The target was the eukaryotic small ribosomal subunit protein uS15.

Target sequence: MGAMHSRGKGISSSALPYKRTPPTWLKTAASDVEEMITKAAKKGQMPSQIGVLLRDQHGIPLVKSVTGSKILRILKAHGLAPEIPEDLYFLIKKAVAIRKHLERNRKDKDSKFRLILVESRIHRLARYYKRTKKLPPTWKYESTTASTLVA

Starting binder: GELSPEERRELAEVRRRGRELFDLIYDPDDLEPFDNTMRLLRESAGDDRYLNMTMDVAEELRAAA

Predicted starting complex, target first:
């Protein structure tokens, strides 16, 4: 599961020893966990943020152990999966923020160059996802409409 | 004419950053993504002189590679 930039964050069978019955997460039914996931996704939270939320606020260290499915699969089943991969989403969000900053600070040469670097990473990552069929082959990043892709 | 000290520093910075951009997107096994990325970056940069000079450096490096 998952290369560094595209991992679905499944720790499949690997490093974490499981305890038999942590008390906190035993009190949470699988359907309640799925509802938490869908509710968080409807608020715009990405799978990694939802995982942190469940761990930090509800004591659920591994969603798969409770629900039998990874967060992204649960989201896909409910039609709530993000349209673009999470790492691409955050790169686009960064580019939008830099461009908004440049509207107010047109002489900031460092930010202008940083924008070029971020946009080049966006294009390279989008090409990778088109090759691995995680994005439609017709998908394109356009700086003029990028703000509609992110919150 | 001769370049002012400020112009020399800007050109040096543009060359350094152009190398960074080239290293980030250049793939010797497939040049199409480089060319497509530069086209899209040019569209995004519009008439910005600094950004266009930086991209010119990256394209010079691509032509020399």
């Amino acid at each position: 599961m998952g290369a560094m930039h595209s991992r679905g964050k499944g720790i499949s069978s690997s490093a974490l020893p499981y305890k038999r019955t942590p008390p906190t997460w035993l009190k949470t039914a699988a359907s309640d966990v799925e509802e938490m996931i869908t509710k968080a996704a409807k608020k715009g939270q990405m799978p990694s943020q939802i995982g942190v939320l469940l761990r930090d606020q509800h004591g659920i260290p591994l969603v798969k152990s409770v629900t039998g499915s990874k967060i992204l699969r649960i989201l896909k089943a409910h039609g709530l999966a993000p349209e673009i991969p999470e790492d691409l989403y955050f790169l686009i969000k960064k580019a939008v923020a830099i461009r908004k900053h440049l509207e107010r600070n047109r002489k900031d040469k460092d930010s202008k160059f940083r924008l070029i670097l971020v946009e080049s990473r966006i294009h390279r990552l989008a090409r990778y996802y088109k090759r691995t069929k995680k994005l439609p082959p017709t998908w394109k990043y356009e700086s003029t409409t990028a703000s509609t892709l992110v919150a | 004419g001769e370049l002012s000290p400020e112009e020399r520093r800007e050109l040096a910075e543009v060359r350094r950053r152009g190398r960074e951009l080239f290293d980030l997107i250049y793939d010797p096994d497939d040049l199409e993504p480089f060319d497509n990325t530069m086209r899209l970056l040019r569209e995004s940069a519009g008439d910005d002189r600094y950004l266009n000079m930086t991209m010119d450096v990256a394209e010079e490096l691509r032509a020399a590679a």

All structures and binding changes here come from computational predictions of each variant's interface, and none were measured.

The first mutant combined Arg17Val and Leu41Trp in the binder, and the modelled interaction got weaker. Arg17, on helix 1, had formed a salt bridge with target Asp110 and rested against target Phe113, while Leu41, on helix 2, had touched target Glu119 and His123. The mutant could not be placed reliably, so the lost charge and the bulky indole were both only suspects. The starting design remained the baseline.

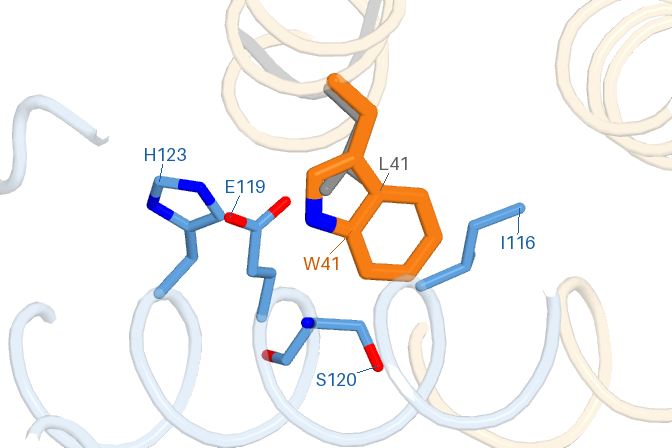
Leu41Trp laid onto the earlier pose, with the old side chain gray, the new one orange and target Ile116, Glu119, Ser120 and His123 blue. Throughout, dashed lines are the polar contacts of just the one model drawn; only those that persist from model to model count as bonds in the text.

Glu43Gln with Met55Phe made the modelled interaction much stronger, and both were carried forward. Position 43, on helix 2, had no consistent target contact either way. Met55, on helix 3, had none either, but Phe55 lay against target Ile116. Among other shifts, binder Asp30 gained a salt bridge with target Arg127. A rigid ring covering a hydrophobic side chain seemed the likelier source of the gain, although neither substitution was tested alone.

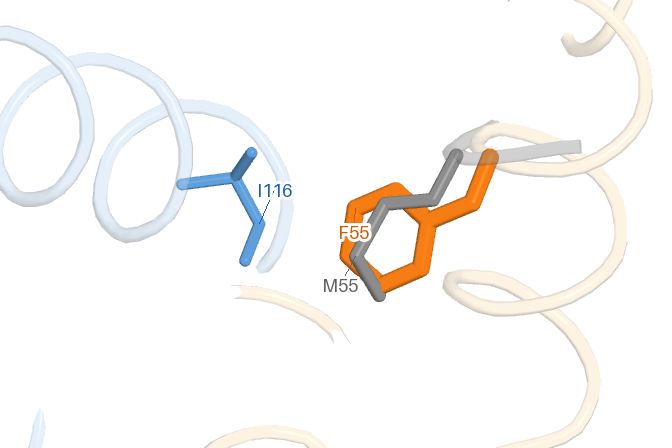
Met55Phe beside target Ile116.

Thr54Ile, on helix 3, strengthened the modelled interaction and joined the baseline. Both residues contacted target Phe113. Isoleucine keeps threonine's branched shape but replaces the hydroxyl with hydrocarbon, which probably suited that aromatic neighbour better.

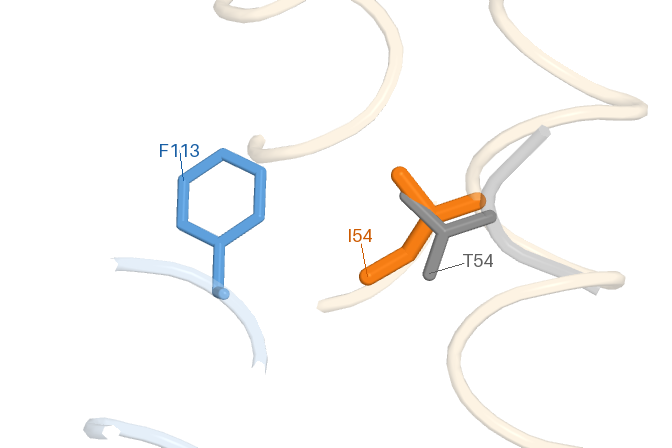
Thr54Ile next to target Phe113.

With Leu21Tyr, the modelled interaction became much weaker. Leu21 had reached from helix 1 to target Ile116, and the mutant had no dependable binding arrangement. Tyrosine may have pushed a polar hydroxyl into a snug, largely nonpolar spot. Leucine stayed.

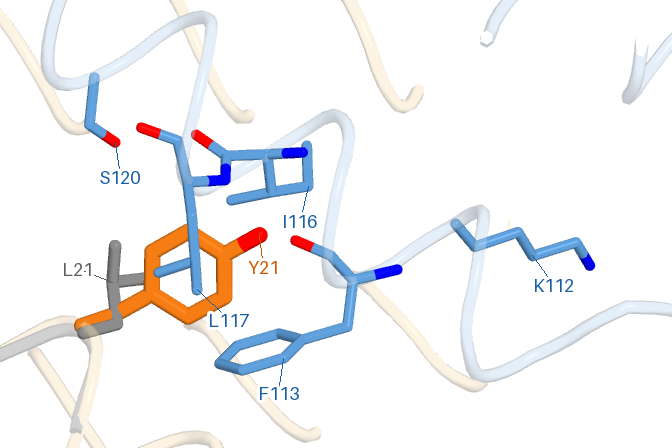
Leu21Tyr overlaid on the earlier pose, among target Lys112, Phe113, Ile116, Leu117 and Ser120.

Tyr50Phe, on helix 3, sharply weakened the modelled interaction and was dropped. Either ring sat against target Lys109, so the contacts did not explain why removing the hydroxyl cost so much in this background.

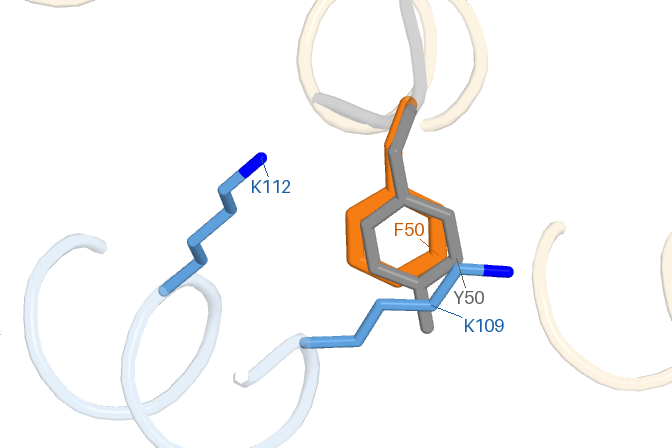
Tyr50Phe with target Lys109 and Lys112.

Leu21Phe left the modelled interaction essentially unchanged. Where leucine had pressed against target Ile116, phenylalanine only grazed it, along with target Phe113, Leu117 and Ser120. That a ring was tolerated suggested that tyrosine's trouble came from the polarity or extra reach of its hydroxyl. The baseline kept Leu21.

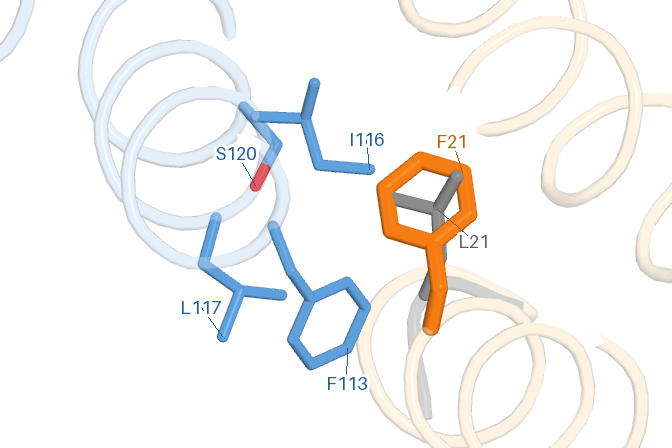
Leu21Phe among target Phe113, Ile116, Leu117 and Ser120.

Next came Glu10Gln with Leu21Ala, which gave a far weaker modelled interaction and was set aside. Glu10, on helix 1, had paired with target Lys109, and Leu21 had covered target Ile116. No trustworthy complex emerged. Glutamine lacks the charge for a salt bridge and alanine has little of leucine's reach, so either or both could have been responsible.

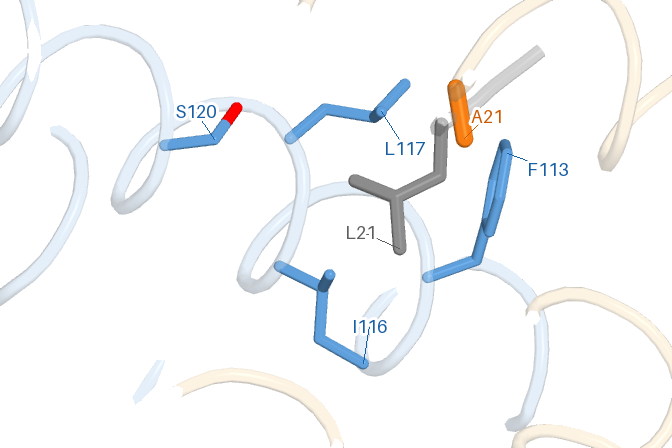
Leu21Ala with target Phe113, Ile116, Leu117 and Ser120.

Asp48Thr, in the loop before helix 3, weakened the modelled interaction greatly. Aspartate had nestled against target Lys112 and formed a salt bridge with it, whereas threonine hardly reached it. The binder also shifted, losing the salt bridges from its Asp30 and Glu32 to target Arg127 and the contact between its Thr37 and target Ser120. The charge pair appeared to hold the whole binder in position, and Asp48 was retained.

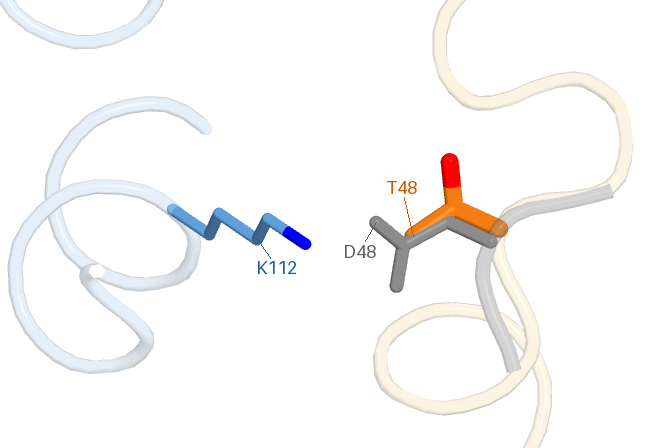
Asp48Thr beside target Lys112.

Combining Arg17Leu and Ile25Asp, both on helix 1, produced a weaker modelled interaction, so the baseline stood. Leu17 still touched target Phe113 but could not form arginine's salt bridge with target Asp110. Asp25 exchanged isoleucine's contact with target Arg124 for a hydrogen bond to target Ser120. That bond apparently did not repay the losses, though the two substitutions could not be judged separately.

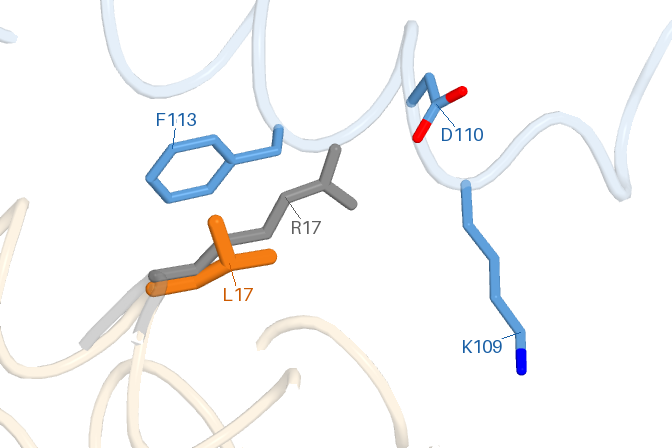
Arg17Leu near target Lys109, Asp110 and Phe113.

The mutant carrying Tyr50His and Ile54Leu had a much weaker modelled interaction and was discarded. Tyr50 had leaned on target Lys109 and Ile54 on target Phe113, but the new complex was too uncertain to read contacts from. Histidine's smaller, more polar ring or leucine's different branching might have spoiled the fit of helix 3.

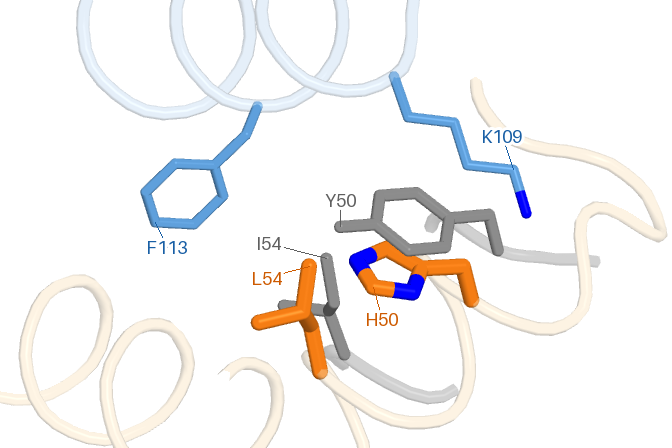
Tyr50His and Ile54Leu with target Lys109 and Phe113.

When Glu10Tyr was paired with Asp48Phe, the modelled interaction weakened steeply, and neither was kept. The acids had formed salt bridges with target Lys109 and Lys112, respectively, and the mutant found no convincing placement. Aromatic rings presumably could not replace that charge pairing, in line with the earlier losses involving these positions.

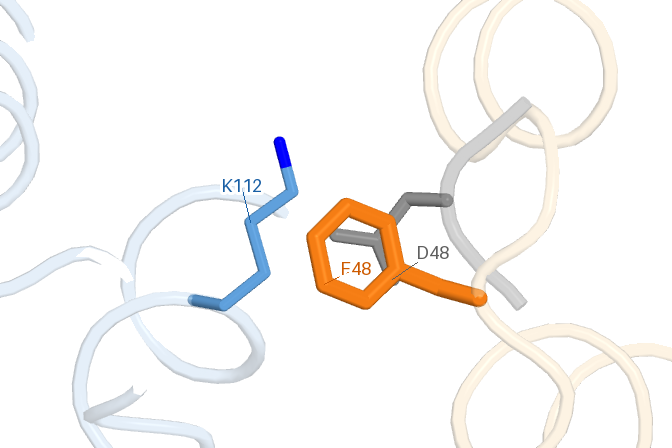
Asp48Phe next to target Lys112.

Pro33Ala plus Leu41Arg, both on helix 2, made little difference to the modelled interaction. Ala33 only brushed target Arg127, on which proline had rested, while Arg41 preserved leucine's contact with target Ile116, plausibly through its hydrocarbon stem. Gains and losses elsewhere may have balanced: binder Glu20 reached target Leu117, for example, while binder Leu40 left target His123. The baseline was unchanged.

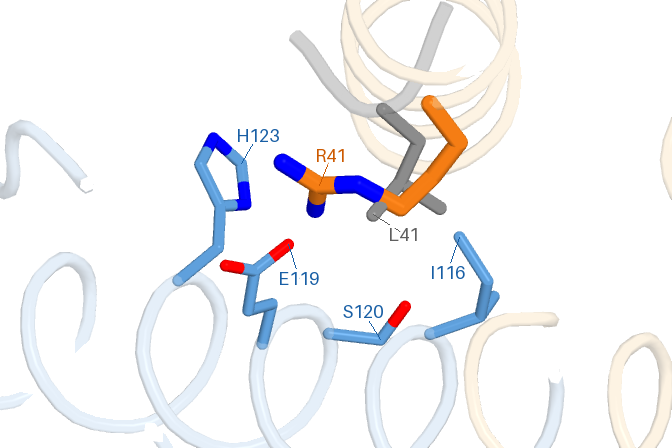
Leu41Arg among target Ile116, Glu119, Ser120 and His123.

Pro33Gly and Leu51Met together gave a stronger modelled interaction, and this mutant became the baseline. Gly33 gave up most of proline's contact with target Arg127. Met51, on helix 3, touched target Lys112 and Ile116 as leucine had. Elsewhere, binder Asp30 gained a salt bridge with target Arg131, binder Glu32 lost its pairing with target Arg127, and binder Leu41 moved from target Ile116 to Ser120 and His123. A freer backbone or a more adaptable side chain may have let the helices settle better, but neither substitution could take the credit alone.

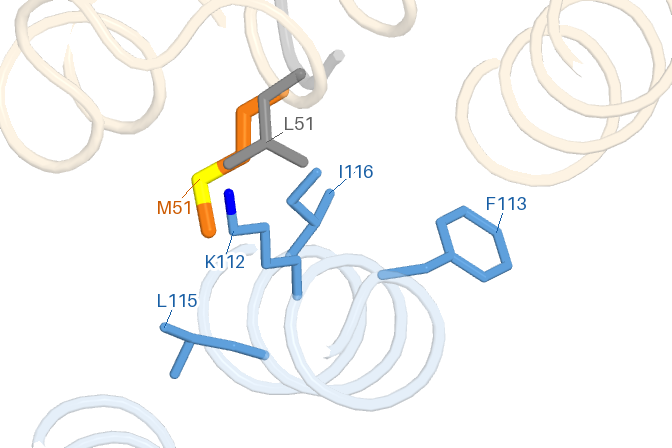
Leu51Met with target Lys112, Phe113, Leu115 and Ile116.

Tyr50Phe was then tried on this baseline, and the modelled interaction held steady. Both rings contacted target Lys109 and Lys112, and binder Arg17 gained a hydrogen bond to the backbone of target Lys109. Given the large loss from the same substitution earlier, the hydroxyl's importance seemed to depend on the surrounding sequence. Tyr50 stayed.

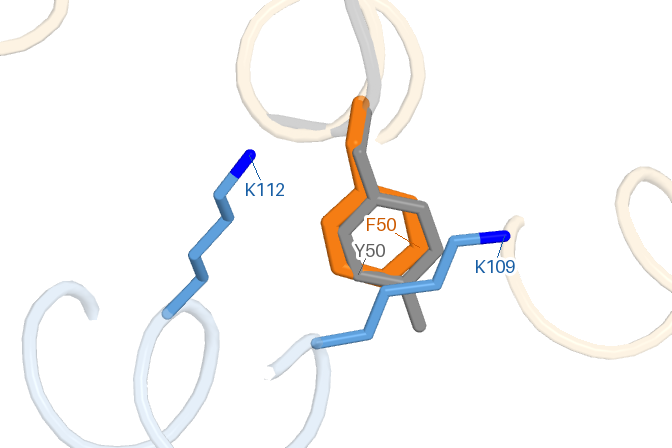
Tyr50Phe beside target Lys109 and Lys112.

Gly33Phe brought no appreciable change in the modelled interaction. Glycine had scarcely met target Arg127, whereas the ring lay against target His123, Arg124 and Arg127. However, binder Ile25 lost target Arg124, and binder Thr37 and Leu41 lost target Ser120, so the ring may simply have traded one set of contacts for another. Gly33 was kept.

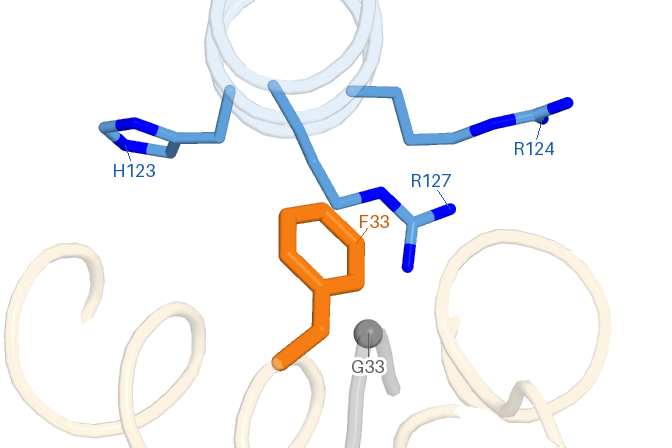
Gly33Phe near target His123, Arg124 and Arg127.

After Leu24His, on helix 1, the modelled interaction was about as strong as before. Histidine retained the contact with target Leu117 and the backbone hydrogen bond to target Arg124. It lost contact with target Arg121 but hydrogen-bonded to target Ser120, apparently an even exchange, and the baseline kept Leu24.

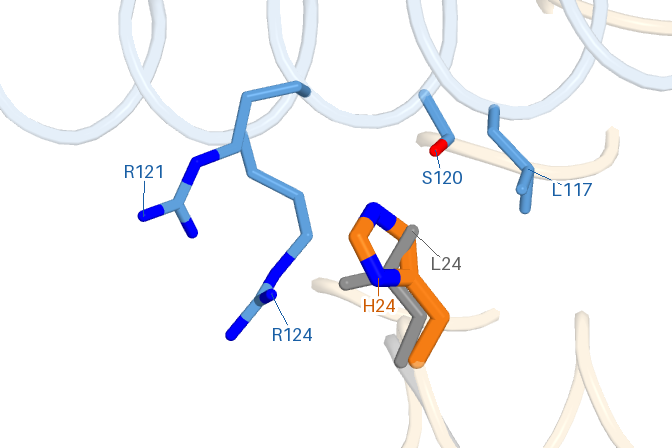
Leu24His among target Leu117, Ser120, Arg121 and Arg124.

The best design overall carried Pro33Gly, Glu43Gln, Leu51Met, Thr54Ile and Met55Phe. Its interface was confidently predicted, and its modelled interaction was much stronger than that of the starting binder.

Final binder: GELSPEERRELAEVRRRGRELFDLIYDPDDLEGFDNTMRLLRQSAGDDRYMNMIFDVAEELRAAA

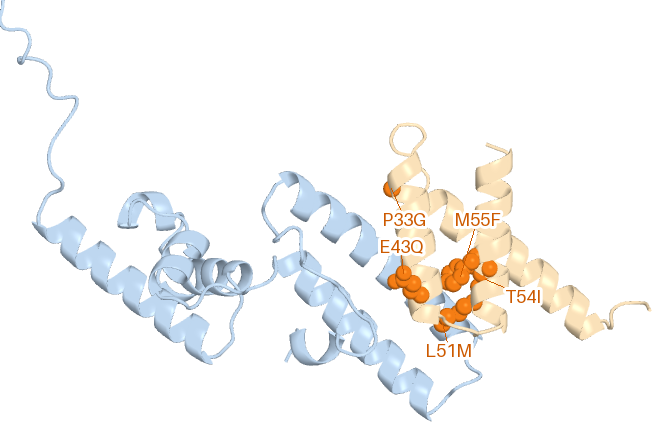
The whole final complex, with the target pale blue, the binder pale orange and side chains that differ from the start as orange spheres.

For this target, the predictions favored a hydrophobic patch over target Phe113 and Ile116, built from binder Leu21, Met51, Ile54 and Phe55. Isoleucine did better than threonine at position 54, and position 21 accepted leucine or phenylalanine but not tyrosine. Around that patch they favored complementary charges, most clearly binder Asp48 against target Lys112. Binder Glu10 against target Lys109 and binder Arg17 against target Asp110 also looked worth preserving, though they were changed only in double mutants. Binder Asp30 paired with target Arg127 and Arg131 but was never varied.

Binder positions 24 and 33 tolerated quite different side chains, and extra contacts at 33 brought no predicted gain. Tyrosine was the safest choice at 50, since phenylalanine matched it in only one background. The predictions argued mainly against removing the charges that pair with target Lys109, Asp110 and Lys112, and against putting hydroxyl groups into the hydrophobic patch.